# Shaping an antibody against a transposon-transfer assisting protein

The target is a small bacterial transposon-transfer assisting protein. Its binding site is a mostly helical surface, joined by a loop at the start of the chain.

Target sequence: MMVKFEENEYFLMAMFQKESRQATMEEIHNVIPYIGRDEEMLSLINSTLEKLWFLTDEAFLNMDLEPYKEEPVEDE

The binder is an antibody Fv, made of heavy and light variable domains.

Starting sequences: VH: QITLKESGPTLVKPTQTLTLTCTFSGFSLSTSLIIISWIRQPPGKALEWLASILDEDLKAYNPSLKSRLTVTKDTSKNQVVLTMTNMDPVDTATYYCARLESLTLAYWGQGTLVTVSS VL: DIQMTQSPSSLSTSVGDRVTITCRASQDISKYLAWYQQKPGKAPKLLIYDASTLQSGVASRFSGSGSGTDFTFTISSLQPEDVATYFCQQYYTPPLTFGQGTKLEIK

Computed backbone of the complex, before any changes:
Amino acid sequence: MMVKFEENEYFLMAMFQKESRQATMEEIHNVIPYIGRDEEMLSLINSTLEKLWFLTDEAFLNMDLEPYKEEPVEDE
Amino acid sequence: QITLKESGPTLVKPTQTLTLTCTFSGFSLSTSLIIISWIRQPPGKALEWLASILDEDLKAYNPSLKSRLTVTKDTSKNQVVLTMTNMDPVDTATYYCARLESLTLAYWGQGTLVTVSS
Amino acid sequence: DIQMTQSPSSLSTSVGDRVTITCRASQDISKYLAWYQQKPGKAPKLLIYDASTLQSGVASRFSGSGSGTDFTFTISSLQPEDVATYFCQQYYTPPLTFGQGTKLEIK
């Protein structure tokens, strides 16, 4: 079974990536109290967590998240 | 207001196939990525998770029952359907559907008792 | 599968008493434990999630604590309407698993 993530979900996983699927889910989950009433961000977090829930640990460890770990570019 | 309601037969005979439907209001399955779960509770016993579905490509089943279970999503009817084959009297239970949100079960249907008896 | 073991299986105590129920997971589940109340003929009601976070609309006499494998649910002062079965549930990893429940009665 192949889990299909959207691009912004890849960025979220990359931002909070830890050594395991469960640890990464925990980091993402811990953001929820700080989101307030941002429905779009909360929807993104929930969708990402729910897809990670169905993903195997092996599939997560084989995921290449490095392309999504770009540093911000400062604008003037 | 989010609501879930189970429907289906209340009496089935051993070996028959059970089909239960969970119908939703207050959100749309066509526009929301939400996990719907089926849980059962035999009289006086612990709750047992049966299956969860996010979409047709993402389903999970209780391994001890996997060969007997199928869960499907009908977004046009705002419904999730559970099918359980080869029913036995030990499968007598109240069957619930529930929404898994942020990995917890905050929204439950009222439940439907299914009795399996000759 | 992660097994959830509750203690005690049943409890009879007096209105106003402090009630403590424990739940043990067969492996580390971090904080991913919920507590439910279930009255006869009704669906379970979520009381506490993430081990210690009170669900909206739930009375403050209910509380939870713990992480890892050992978790505690407390009613600070038992009320008549708290007669029910209470159970824990882990959501750290599938399959979702539930404690066997603790039946709470008033003497």

All structures and binding outcomes here come from computation, and none is measured. Numbering runs sequentially along each chain, and binder residues are marked heavy or light. Each variant is built on and compared with the template, the best design so far. The first template is the starting design, which has no reliably predicted position on the target.

## CDR-H3 and CDR-L2

Would you be able to tell me whether heavy S102L with light S52T damages the interface?

Result: No, it is predicted to benefit binding, and this variant becomes the template. The antibody now takes a defined position, with heavy L102 resting against target I32 and N46 and its backbone hydrogen-bonding to N46. Light T52 makes no lasting contact. Leucine offers the nonpolar surface that serine lacks, so it is the likelier contributor, although the substitutions are not tested separately.

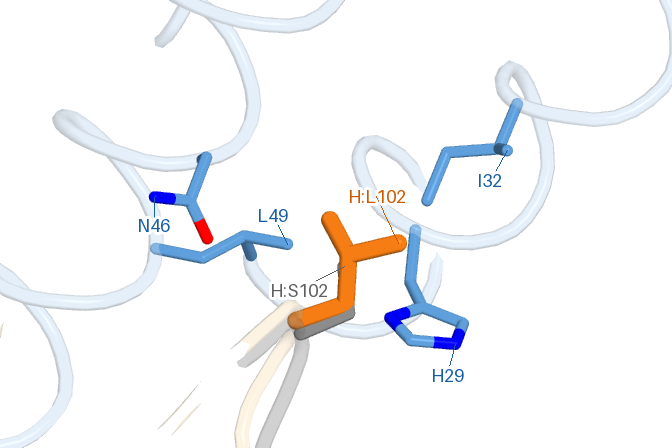
Heavy S102L near target H29, I32, N46 and L49, with the old side chain gray, the new one orange and target residues blue. In every panel, a dashed line is a polar contact in that particular model; only those that persist from model to model count as bonds in the text.

## CDR-H1 and neighboring loops

Is the variant with heavy I35V, D57E and E101V better than, worse than or the same as the template?

Result: Better, by prediction, and all three carry forward. The smaller heavy V35 keeps target E50 and F54 but gives up W53. Heavy E57 grazes target M2 as well as M1. Heavy 101 only brushes target N46 and E50 either way, but valine removes a negative charge near E50, which may ease repulsion. Elsewhere, heavy W49 meets target W53, heavy S52 meets target F54, and the light Y92 backbone bonds to target Q22.

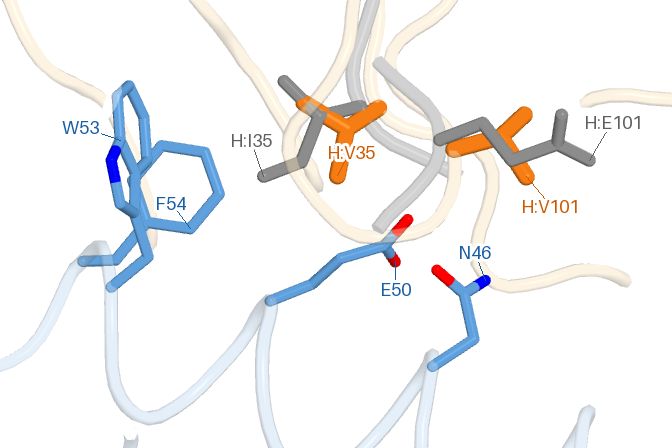
Heavy I35V and E101V with target N46, E50, W53 and F54.

How do heavy S32G, heavy L33N and light P94T look for binding?

Result: Promising: modelled binding improves, making this the template. Where heavy L33 skims the charged target E50, asparagine settles against target S47, plausibly a better polar match. Heavy 32 stays off the target, and light 94 lies against target W53 as either proline or threonine. The gain comes despite heavy W49 losing target W53.

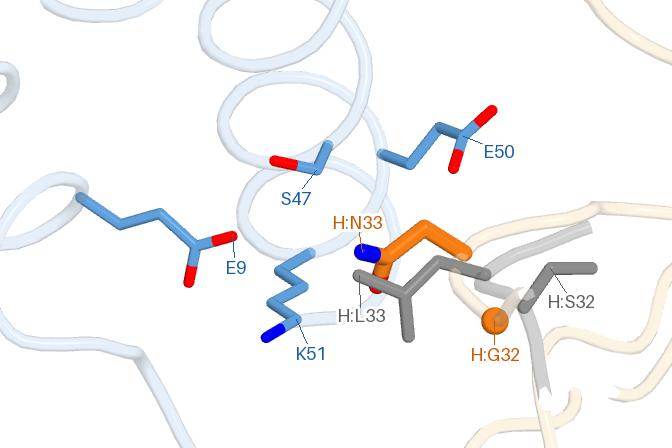
Heavy L33N and S32G with target E9, S47, E50 and K51.

## CDR-H3 and the light-chain loops

Are heavy L102I, light Y92S and light L96I expected to increase affinity?

Result: No; a decrease is expected, so the template stays. Heavy I102 retains leucine's contacts with target I32 and N46, and light I96 still meets target W53. Light S92 hydrogen-bonds to target Q22 but lacks tyrosine's packing there. That lost surface may matter, as may isoleucine's branching close to the backbone.

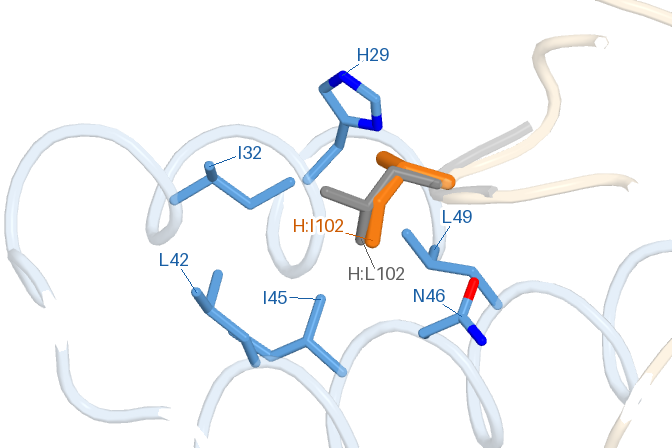
Heavy L102I among target I32, L42, I45 and N46.

Could you let me know whether heavy L102H with light K31N and Y32L tends to improve or spoil binding?

Result: It tends to spoil predicted binding badly, and the variant is dropped. Heavy H102 keeps the same partners but places a polar ring against the nonpolar target I32. The shorter light N31 loses lysine's hydrogen bond to target N30. Light L32 holds target H29 but releases E26, which light S30 now touches. Any of the three could contribute to the decline.

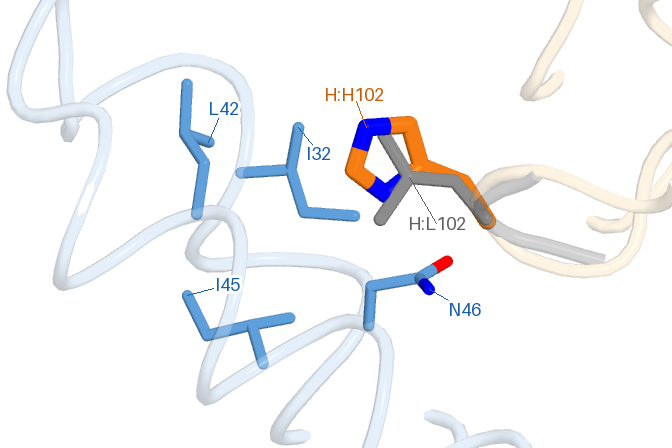
Heavy L102H with target I32, L42, I45 and N46.

## CDR-H2 and CDR-H3

Do heavy S52E and L103I damage the interface?

Result: Yes, predicted binding suffers, and neither is kept. Heavy S52 sits against target W53 and F54; glutamate keeps F54 but trades the W53 packing for a hydrogen bond. Heavy I103 leaves leucine's partners, target L49 and W53, for H29, and heavy A60 loses target F54. Poorer coverage of this hydrophobic patch is a plausible cause.

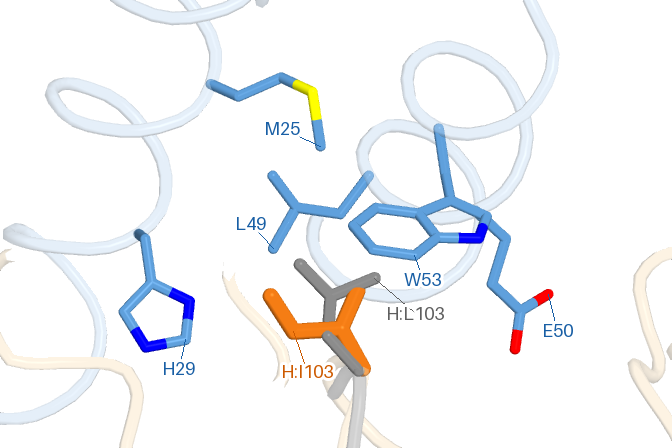
Heavy L103I with target H29, L49, E50 and W53.

Is the variant with heavy S52D, L58I and L100Y plus light Y92L better, worse or the same?

Result: About the same in predicted binding, so the template is retained. Heavy I58 still covers target M1, V3 and F54, and heavy 100 remains at the fringe of target E50. Light L92 preserves both the packing and the backbone bond at target Q22, suggesting that a ring is not essential there. Heavy D52 keeps target F54, while it and heavy L103 lose target W53 at no evident net cost.

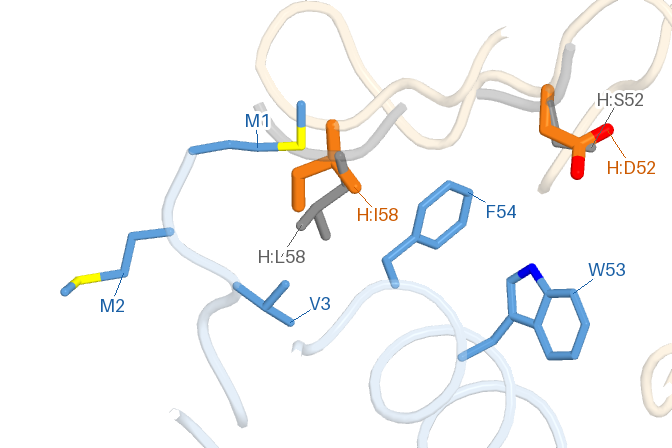
Heavy L58I and S52D with target M1, V3, W53 and F54.

How does the pairing of heavy S52K and L102F look for binding?

Result: Poor; computed binding deteriorates sharply, and the pair is discarded. Heavy K52 adds a salt bridge to target E50 while keeping W53 and F54. Heavy F102 reaches target L42 and I45 in addition to I32 and N46. These richer contacts do not explain the loss, though crowding by the ring or the cost of burying lysine might.

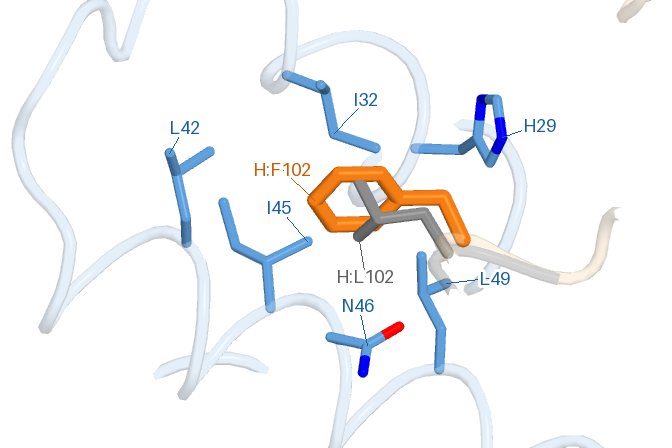
Heavy L102F among target I32, L42, I45 and N46.

## Loops facing the target's helices

Should heavy I34K, heavy L103I and light D50T be expected to raise affinity?

Result: No; a large decrease is expected, and the template stands. Heavy K34 loses isoleucine's faint contact with target E50, while heavy I103 this time keeps target L49 and W53 and adds E50. Light T50 still touches target H29 but lacks aspartate's hydrogen bond to it, and light K31 loses its bond to target N30. New bonds from heavy N33 and light Y32 apparently fail to compensate.

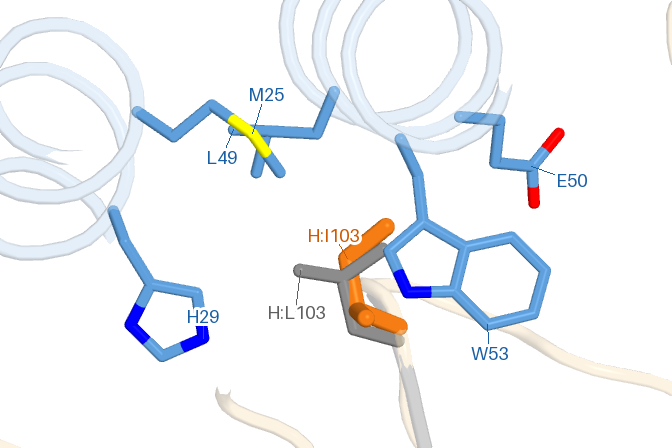
Heavy L103I beside target M25, H29, L49, E50 and W53.

Do heavy N33I and light K31M tend to improve binding or spoil it?

Result: They tend to spoil it in the prediction, and both are left behind. Heavy I33 keeps target S47 and adds K51, while light M31 exchanges the hydrogen bond to target N30 for contact with H29. Both put nonpolar side chains beside polar partners, probably a poor trade.

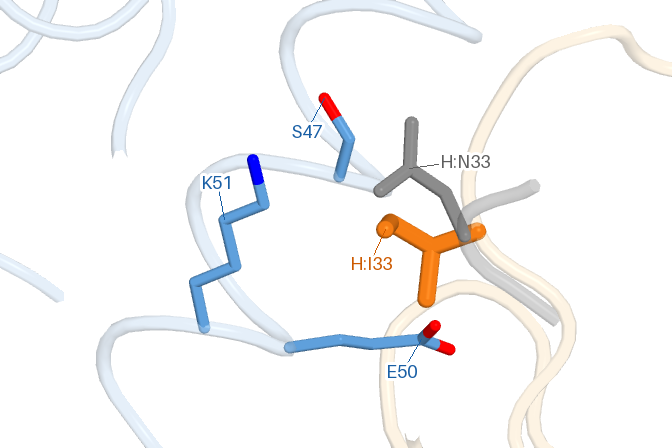
Heavy N33I with target S47, E50 and K51.

Can you tell whether heavy N33L, V35I and L102S harm the interface?

Result: Yes, predicted binding suffers greatly, so the template is unchanged. With these starting residues restored, the antibody can no longer be placed reliably. The template's contacts from heavy N33 to target S47, heavy V35 to target E50 and F54, and heavy L102 to target I32 and N46 therefore seem important as a group.

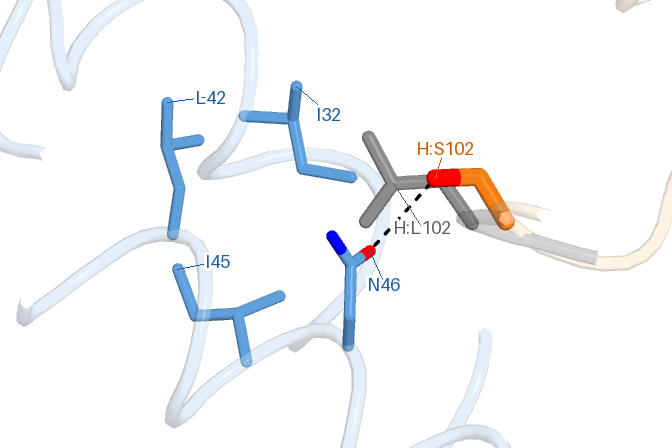
Heavy L102S with target I32, L42, I45 and N46.

Is the heavy V35I and L102I variant better than, worse than or level with the template?

Result: Far worse, as computed, and it is set aside. Heavy I35 still meets target E50 and F54, and heavy I102 keeps target I32 and N46 while adding E50. Neighboring heavy L103, however, loses target L49. Both substitutions preserve hydrophobic character, so side-chain size and shape probably matter at one or both positions.

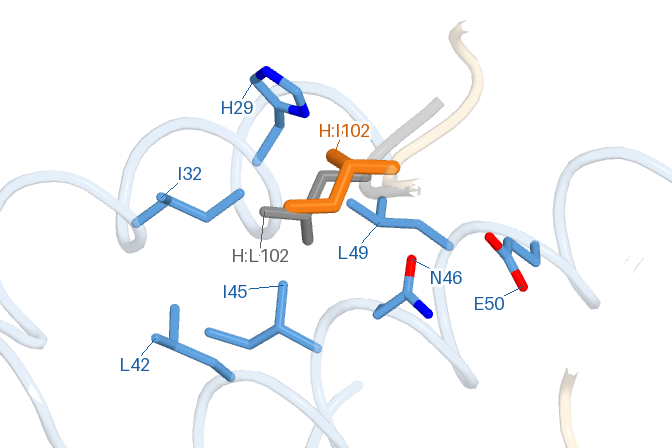
Heavy L102I with target I32, N46, L49 and E50.

What is the outlook for heavy I34P with light K31L and Y92D?

Result: Poor; modelled binding weakens, and none carries forward. Light L31 cannot make lysine's hydrogen bond and merely grazes target N30. Light D92 bonds to target Q22 without tyrosine's packing, as serine does. Heavy P34 loses a marginal contact with target E50, and heavy N33 slips off target S47, perhaps because proline reshapes the loop.

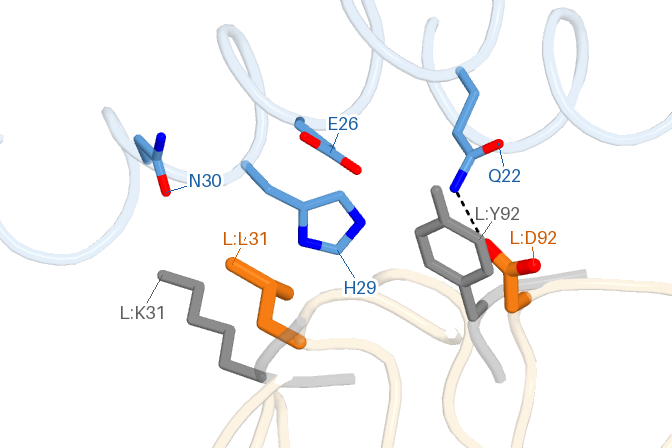
Light Y92D and K31L with target Q22, E26, H29 and N30.

## In and around CDR-H1, CDR-H3 and CDR-L3

Are heavy S30A and light P95L expected to increase affinity?

Result: Yes, an increase is expected, and this variant becomes the template. Neither position holds a contact with the target before or after. Elsewhere, the light Y91 backbone bonds to target W53, light T94 gains target F54, and heavy L103 gains target E50, while heavy S52 and A60 release target W53 and F54, respectively. Replacing the rigid proline may let CDR-L3 settle differently, though its effect is not isolated.

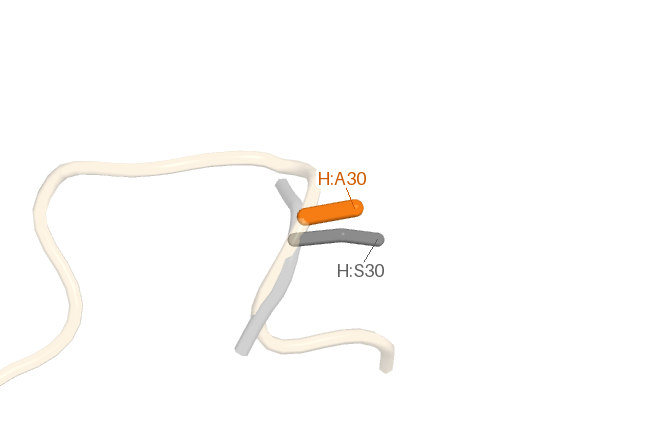
Heavy S30A, with no target residue near enough to draw.

Would you let me know whether heavy I36V, T104V, L105I and A106K tend to improve or spoil binding?

Result: They tend to improve predicted binding, and all four enter the template. None of these positions engages the target steadily in either form. Yet heavy L54 now meets target E50, and heavy L102 reaches target I45. The benefit may be indirect, with supporting residues adjusting how the loops present their side chains.

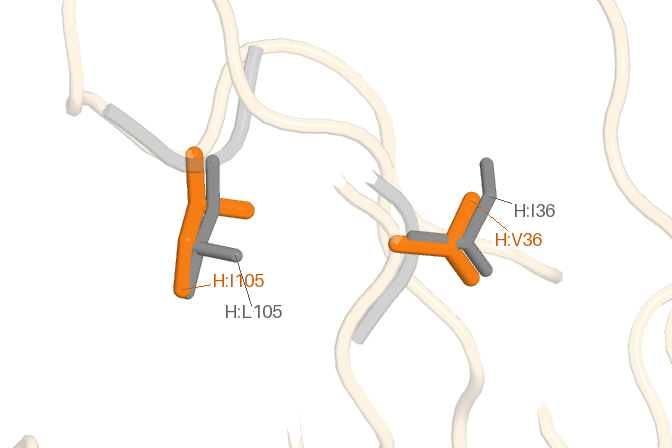
Heavy I36V and L105I, with no target residue close enough to show.

Does heavy L102H with light Y91I damage the interface?

Result: Yes, binding is predicted to suffer severely, and the template stays. Heavy H102 keeps target I32 and N46 but swaps I45 for L42, bonding to its backbone. Light I91 keeps its backbone bond to target W53 and adds packing there. Both variants carrying this histidine fare far worse, suggesting that a polar ring suits the spot poorly, although each includes other substitutions.

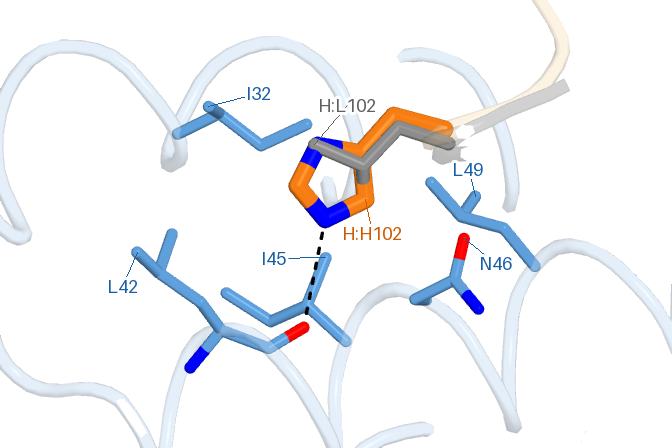
Heavy L102H among target I32, L42, I45, N46 and L49.

## The whole interface

The best design is the template completed by heavy I36V, T104V, L105I and A106K. It also carries heavy S30A, S32G, L33N, I35V, D57E, E101V and S102L, and light S52T, P94T and P95L. Its interface is confidently modelled, and its predicted binding is far better than the starting design's.

Final sequences: VH: QITLKESGPTLVKPTQTLTLTCTFSGFSLATGNIVVSWIRQPPGKALEWLASILDEELKAYNPSLKSRLTVTKDTSKNQVVLTMTNMDPVDTATYYCARLVLLVIKYWGQGTLVTVSS VL: DIQMTQSPSSLSTSVGDRVTITCRASQDISKYLAWYQQKPGKAPKLLIYDATTLQSGVASRFSGSGSGTDFTFTISSLQPEDVATYFCQQYYTTLLTFGQGTKLEIK

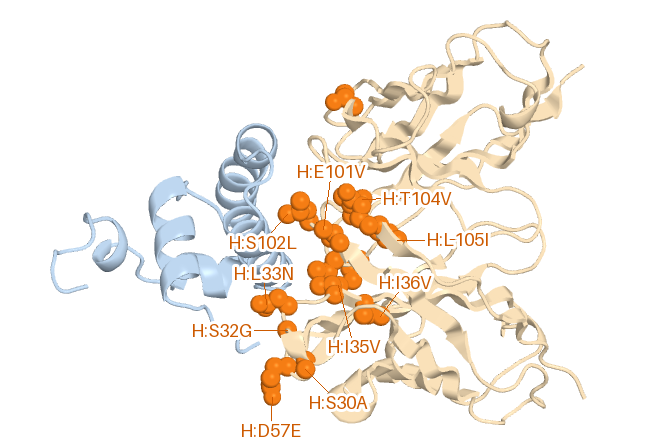
The final complex, with the target pale blue, the binder pale orange and side chains changed from the start as orange spheres.

The predictions favor a closely fitted hydrophobic center. Leucine at heavy 102 lies against target I32, I45 and N46, with a backbone bond to N46, and leucine at heavy 103 covers target L49, E50 and W53. Heavy L54, L58 and L100 and light T94 and L96 surround target W53 and F54, helped by the light Y91 backbone bond. A compact valine suits heavy 35.

Around that center, they favor polar partners: heavy N33 for target S47, and hydrogen bonds from light S30, K31 and D50 to target E26, N30 and H29, respectively. Light 92 appears to want a side chain that can lie against target Q22, such as tyrosine or leucine.

They disfavor serine, isoleucine or rings at heavy 102, isoleucine at heavy 103, small polar residues at light 92, and replacing light K31. Each lesson is inferred from combined substitutions, and added contacts alone do not ensure better predicted binding.